# Mutating a minibinder against the toxin HicA

The target is the toxin HicA from Sphingomonadaceae.

Target sequence: MNQITKTYAWLLENPRGTLSFRDFERLLTAFGFTHVRTVGSHRQYVHPRVQRPFPVQPDGKDAKRYQVREFLDMIAANRLEMED

Starting binder sequence: SSEAEERREDFLDMLDNGQEYFGELMDDFQEVLAAGGDPEELKIIAQALIDLEEMQEDSKKKYAIPSPDLEKLMEQIKEGIKIVQKAVRKAEN

The predicted pose of the binder on its target:
């Protein structure tokens, strides 16, 4: 199991856990999101199956917990899959 | 702790982030105007405001938590969209 798959499995088991922003961006990329621009402090990520950009920004070195949850909700709602 | 409490915490964090992002977008708008009003940069800001409004509308439905602060933010975003879109039209002429 590669590192990003292990990180995703951990996140599903620890939904309130602290995820680094670097790992959050790696997960976004692994699920097919692409960083297309930065507006203000927010990095805008797009996915072909998601209607609008997903803006994210770090909280220090960490991902914001509510944004990680929104990411997980988008995976479920849009049936996104890790790219291989 | 409880699922309801977690959902309320996520809602409040989302609202706080939305307020912060709106402020950043309007600050960026003023900086673009001061630098000469490049229409492509103004369009990016206008679209980000439109996206933010839609995110707040989705969050309102998703969380179903009555919030005067969320309603105030959504009205502020709508006004910001009007202001920036007017500037876009002016810059394109």
């Amino acid at each position: 199991m590669n590192q990003i798959t292990k990180t995703y499995a951990w996140l599903l088991e620890n939904p309130r856990g602290t995820l680094s922003f670097r790992d959050f961006e790696r997960l976004l990329t692994a699920f097919g999101f692409t960083h297309v621009r930065t507006v203000g402090s927010h990095r805008q990520y797009v996915h072909p199956r998601v209607q609008r950009p997903f803006p994210v920004q770090p909280d220090g070195k960490d991902a914001k917990r509510y944004q990680v949850r929104e990411f997980l909700d988008m995976i479920a709602a849009n049936r996104l899959e890790m790219e291989d | 702790s409880s699922e309801a409490e977690e959902r309320r915490e996520d809602f409040l964090d989302m609202l706080d982030n939305g307020q912060e992002y709106f402020g950043e977008l309007m600050d960026d708008f003023q900086e673009v105007l001061a630098a000469g009003g490049d229409p492509e940069e103004l369009k990016i800001i206008a679209q980000a405001l439109i996206d933010l409004e839609e995110m707040q509308e989705d969050s309102k439905k998703k969380y179903a938590i009555p919030s005067p602060d969320l309603e105030k933010l959504m009205e502020q975003i709508k006004e910001g969209i009007k202001i920036v879109q007017k500037a876009v039209r002016k810059a394109e002429n």

All structures and binding outcomes described here are computed predictions, not measurements.

## Design 1: N17I + Y21M

The N17I + Y21M variant is predicted to bind far less avidly than the running best, here the starting binder. In that binder's first helix, Asn17 hydrogen-bonds to target Tyr66, while Tyr21 rests against target His42 and Pro55 and hydrogen-bonds to Gln44. The replacements lack these polar groups and the aromatic ring, and the variant cannot be placed reliably on HicA.

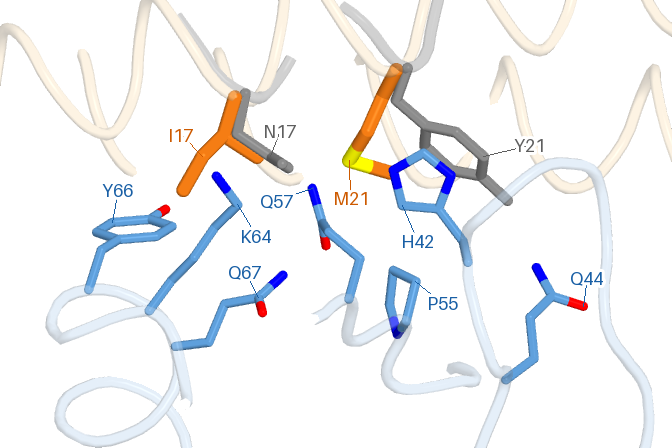
N17I + Y21M near target His42, Gln44 and Tyr66, with old side chains gray, new ones orange and target residues blue. These views use one predicted model apiece and draw its polar contacts as dashes; some don't hold up in repeat predictions, and the text doesn't count them.

## Design 2: Y21N + E54Q

Once Y21N + E54Q is made, the predicted interaction is severely undermined. No dependable binding arrangement emerges. Binder Glu54, in the second helix, only grazes target Arg52, so the loss of the well-engaged Tyr21 ring is the likelier cause.

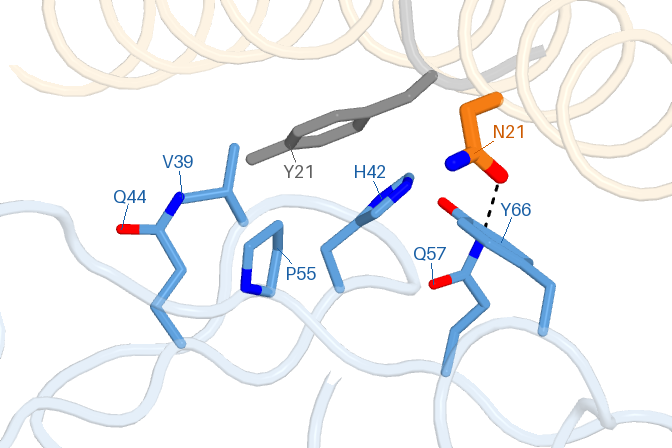
Y21N beside target His42, Gln44 and Pro55.

## Design 3: E6N + D10N

Once E6N + D10N is introduced, the protein is expected to be a weaker binder. Binder Asn6 gives up the contact that Glu6 makes with target Arg16, and Asn10 trades target Tyr66 for a hydrogen bond to Arg69. Binder Glu24 also loses its bond to the backbone of target Ser41. Removing negative charge near arginines plausibly reduces attraction.

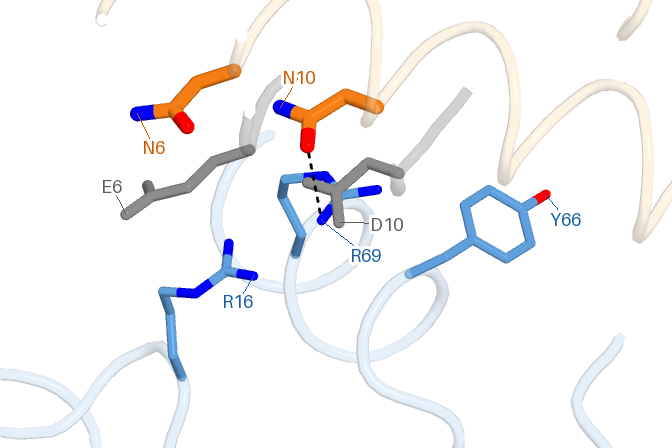
E6N + D10N with target Arg16, Tyr66 and Arg69.

## Design 4: E20K + Y63K

The E20K + Y63K variant is predicted to bind much less avidly than the running best. Binder Glu20 forms a salt bridge with target Lys64, whereas Lys20 pairs with target Asp59 in an altered binding orientation. Binder position 63 loses a marginal contact with target Glu70. Reversing the charge opposite Lys64 may drive the rearrangement.

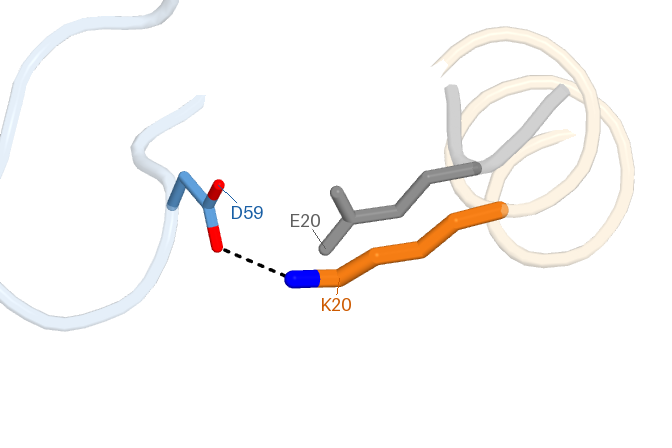
E20K and target Asp59, with the old binder superimposed on the new pose.

## Design 5: D13N + K62L

Once D13N + K62L is made, the modelled interaction is undermined. Binder Asn13 lies against target Tyr66 just as Asp13 does, but Leu62 cannot replace the salt bridge from binder Lys62 to target Asp73. The bridges from binder Glu9 and Glu20 to target Arg16 and Lys64 also vanish, suggesting that lost charge pairing is the cost.

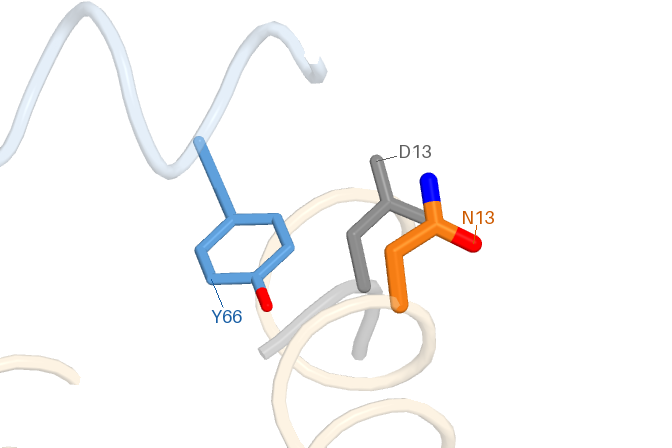
D13N next to target Tyr66.

## Design 6: D13I + Y21W + D28E + I44L

Once D13I + Y21W + D28E + I44L is introduced, the protein is predicted to be a far weaker binder. Binder positions 13, 28 and 44 keep similar contacts. Trp21 still lies against target His42 and Pro55, but hydrogen-bonds to the Val39 backbone instead of Gln44.

Binder Asp51 gains bonds to target Arg37 and Gln44, while Glu9 and Glu20 lose their salt bridges and Glu24 its bond to target His42. The bulkier ring may disturb its neighbors, although the mutations cannot be judged separately.

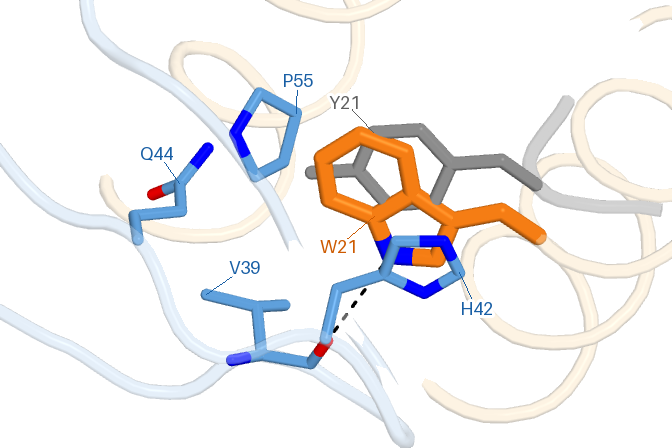
Y21W among target Val39, His42, Gln44 and Pro55.

## Design 7: M14L + Y21R + E24L + Y63N

The M14L + Y21R + E24L + Y63N variant is expected to bind far less avidly than the running best. Its position on HicA is uncertain. Besides replacing binder Tyr21, it alters Met14, which touches target Tyr66, and removes the Glu24 carboxylate that hydrogen-bonds to target Ser41 and His42. Any of these could contribute.

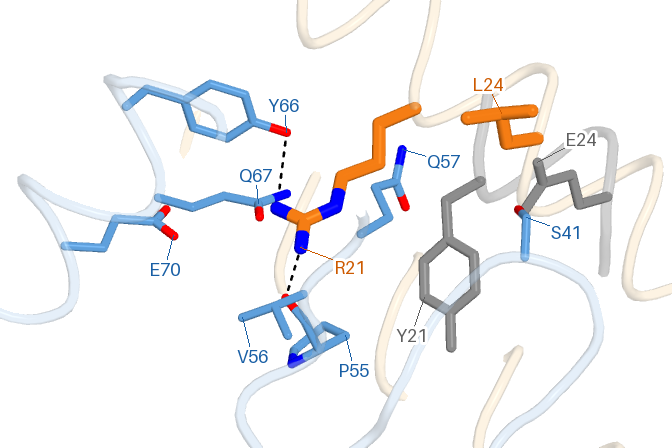
Y21R + E24L with target Ser41, Pro55 and Gln57.

## Design 8: D13Q + Y21E

Once D13Q + Y21E is made, the computed interaction is greatly undermined. Again no reliable complex is found. Binder Asp13 merely leans on target Tyr66, so suspicion falls on position 21, where a flexible, charged glutamate is a poor substitute for a flat ring against target His42 and Pro55.

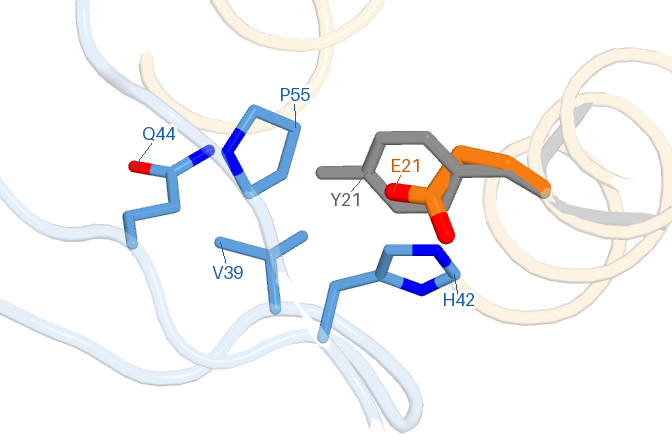
Y21E near target His42, Gln44 and Pro55, with the variant superimposed on the earlier pose.

## Design 9: N17L + L25I

Once N17L + L25I is introduced, the protein is expected to be a weaker binder. Binder Leu17 touches target Tyr66 and Gln67 but cannot form the hydrogen bond of Asn17. The β-branched Ile25 scarcely reaches target Val39, which Leu25 contacts well. Binder Lys62 gains a salt bridge to target Glu70 as Glu9 loses its own to Arg16.

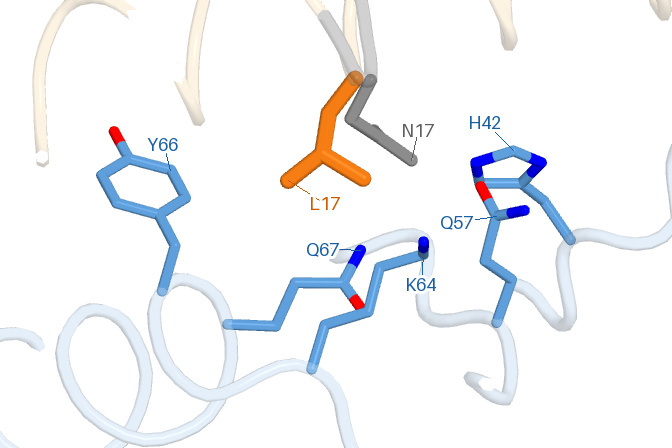
N17L among target Lys64, Tyr66 and Gln67.

## Design 10: N17D + A46V

The N17D + A46V variant is predicted to bind more avidly than the running best. Binder Asp17 keeps the hydrogen bond to target Tyr66, adds bonds to His42 and Gln67, and forms a salt bridge with Lys64. A carboxylate appears well matched to these hydrogen-bond donors, outweighing the lost salt bridges of binder Glu9 and Glu20. Val46 has no persistent target contact, though an indirect effect is possible. Both mutations are carried forward.

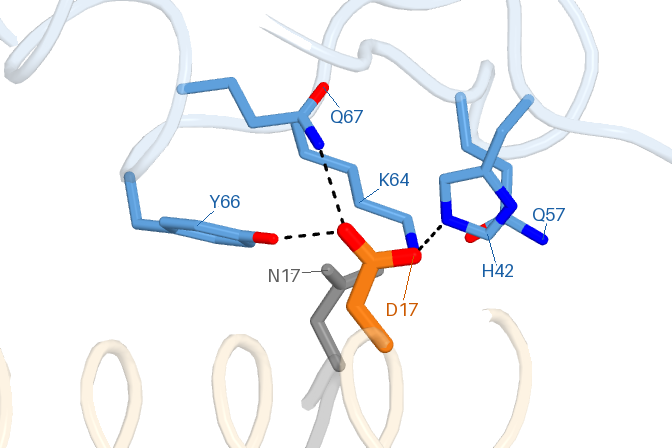
N17D among target His42, Lys64, Tyr66 and Gln67.

## Design 11: D17N + L25I

Once D17N + L25I is made, the predicted interaction is undermined. Binder Asn17 hydrogen-bonds to target His42, Lys64 and Tyr66, but lacks the salt bridge and the bond to Gln67. This fits a preference for negative charge here, although binder Ile25 again pulls back from target Val39 and may share the blame.

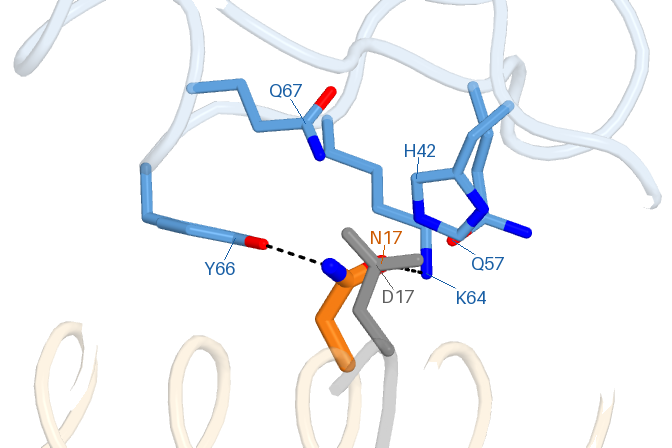
D17N with target His42, Lys64, Tyr66 and Gln67.

## Design 12: I44K + I45T

Once I44K + I45T is introduced, the protein is predicted to be a tighter binder. In the binder's second helix, Ile44 rests against target Arg37, whereas Lys44 and Thr45 only brush it. Binder Asp28 gains contact with target Val39, and Glu20 loses a hydrogen bond to target Ser41. These small shifts do not explain the gain. Both mutations join the running best.

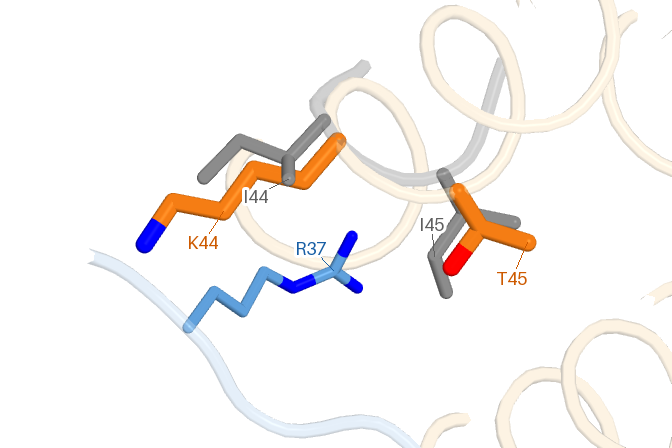
I44K + I45T beside target Arg37.

## Design 13: Y21N + E24V

The Y21N + E24V variant is expected to bind much less avidly than the running best. Binder Asn21 hydrogen-bonds to target His42 and Gln57 but abandons Val39, Gln44 and Pro55. Val24 touches target His42 without the hydrogen bonds that Glu24 makes to it and Ser41. Farther along the helix, Glu9 and Asp10 lose the salt bridges to target Arg65 present in the running best.

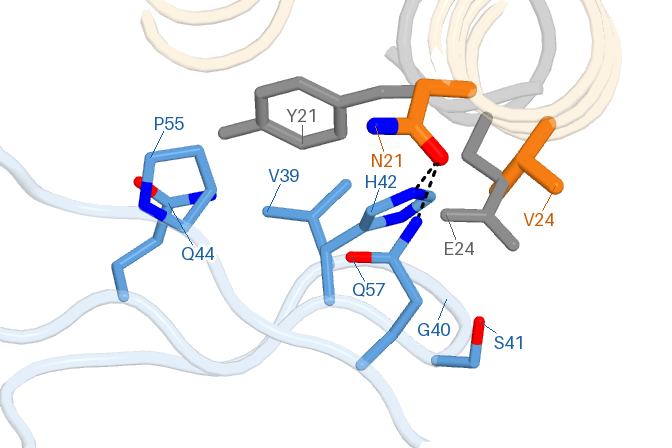
Y21N + E24V with target Ser41, His42, Gln44 and Pro55.

## Design 14: E20H + D58E

Once E20H + D58E is made, the modelled interaction is preserved much as in the running best. Binder His20 takes over the hydrogen bond that Glu20 now makes to target Gln57, and Glu58 maintains the salt bridge of Asp58 to target Arg52. Each replacement seems able to do the same job, although binder Asp10 loses its bridge to target Arg65. Neither mutation is retained.

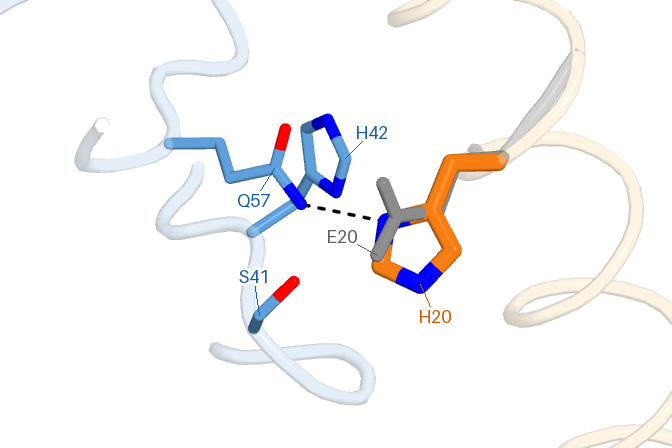
E20H near target Ser41, His42 and Gln57.

## Design 15: M14W + M55L

Once M14W + M55L is introduced, the protein is expected to be a much weaker binder. Binder Trp14 still meets target Tyr66, but the shorter Leu55 contacts only target Pro55, whereas Met55 also reaches Arg52. Binder Asp51 leaves Arg52 too, and Glu9 and Asp10 lose their bridges to target Arg65. The flexible methionines may fit these surfaces better.

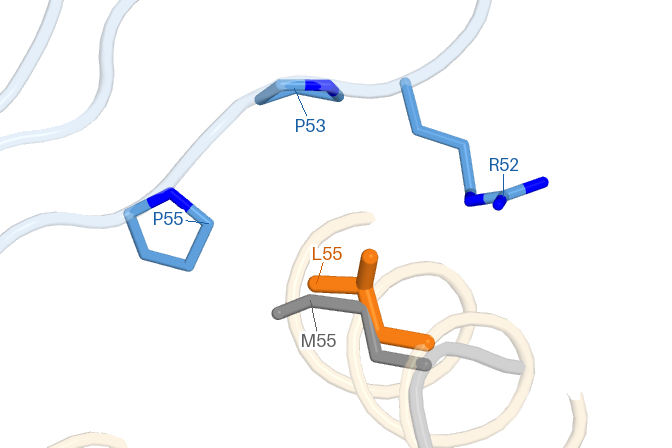
M55L beside target Arg52, Pro53 and Pro55.

## Design 16: D17P + L25F

The D17P + L25F variant is predicted to bind far less avidly than the running best. No trustworthy placement is obtained. Proline removes the carboxylate of binder Asp17 and probably distorts the first helix, while Phe25 adds bulk where Leu25 meets target Val39.

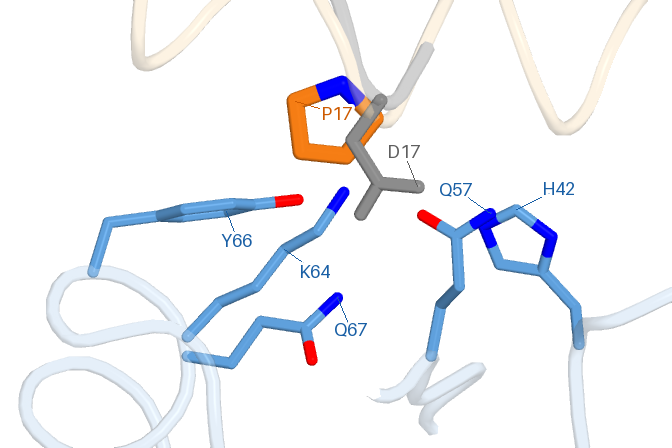
D17P near target His42, Lys64 and Tyr66, with the variant superimposed on the earlier pose.

## Design 17: S1A + D13S + D28H + A48D

Once S1A + D13S + D28H + A48D is made, the predicted interaction is strengthened. Binder Ala48 hardly reaches the target, but Asp48 forms a salt bridge with target Arg37 and a hydrogen bond to Gln44. Binder Glu41 also pairs with Arg37, and together these acids may offset the like charge of binder Lys44, now close by.

Binder His28 gives up the bridge from Asp28 to Arg37 but still touches target Val39. Ser13 stays against target Tyr66, and Ala1 remains clear of the interface. Asp48 is a plausible source of the gain, though it is not tested alone. All four mutations are carried forward.

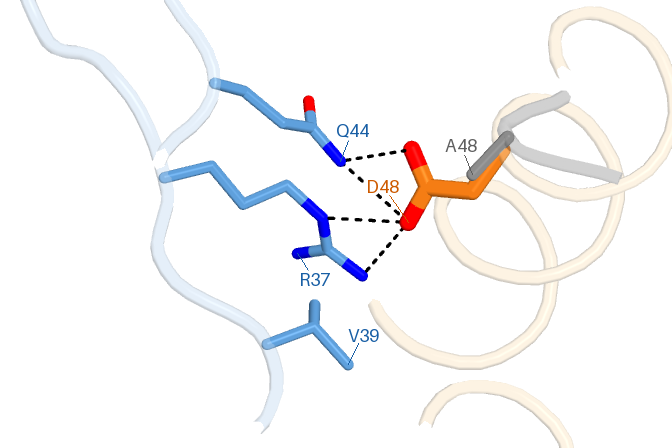
A48D with target Arg37, Val39 and Gln44.

## Design 18: E20L + L25Y

Once E20L + L25Y is introduced, the protein is computed to be a weaker binder. Binder Leu20 cannot hydrogen-bond to target Gln57. Tyr25 keeps contact with target Val39 and adds hydrogen bonds to His42 and Gln44, but binder Asp17 loses its hold on His42. The new ring may therefore gain its contacts at the expense of established ones.

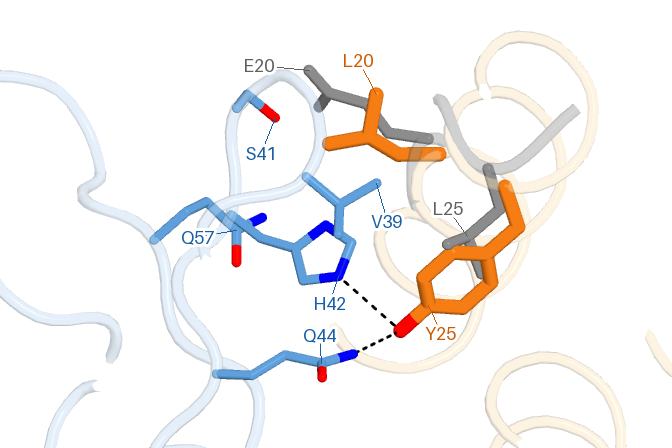
E20L + L25Y among target Val39, His42, Gln44 and Gln57.

## The final binder

Design 17 is the best overall, with a confidently modelled interface and far better predicted binding than the starting binder. It carries S1A + D13S + N17D + D28H + I44K + I45T + A46V + A48D.

Final binder sequence: ASEAEERREDFLSMLDDGQEYFGELMDHFQEVLAAGGDPEELKKTVQDLIDLEEMQEDSKKKYAIPSPDLEKLMEQIKEGIKIVQKAVRKAEN

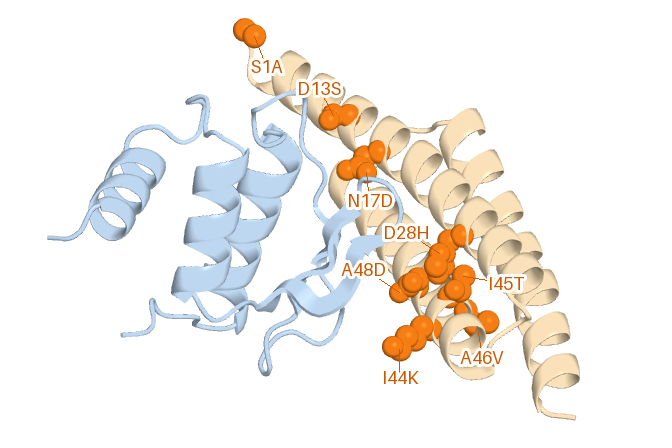
The final complex, with HicA pale blue, the binder pale orange and side chains that differ from the start as orange spheres.

## What HicA wants from a binder

The predictions favor a first helix centered on Asp17, Tyr21 and Glu24. Aspartate suits the polar site formed by target His42, Lys64, Tyr66 and Gln67. Tyrosine supplies a ring for target His42 and Pro55 and a hydroxyl for Gln44, while glutamate bonds to target Ser41 and His42. Binder Met14, Leu25 and Met55 add packing against target Tyr66, Val39 and Pro55, respectively.

Around this center, the models favor acids facing the target's arginines: binder positions 6, 9 and 10 toward Arg16, Arg65 and Arg69, positions 41 and 48 toward Arg37, and positions 54 and 58 toward Arg52. Binder Lys62 complements target Asp73, and position 20 accepts glutamate or histidine as a partner for target Gln57.

Because the mutations come in combinations, individual preferences remain inferences. The clearest warning is against replacing binder Tyr21, since every design that does so is predicted to bind far worse. The predictions also disfavor hydrophobic residues or proline at binder position 17, loss of the carboxylate at 24, and branched or aromatic substitutes for Leu25.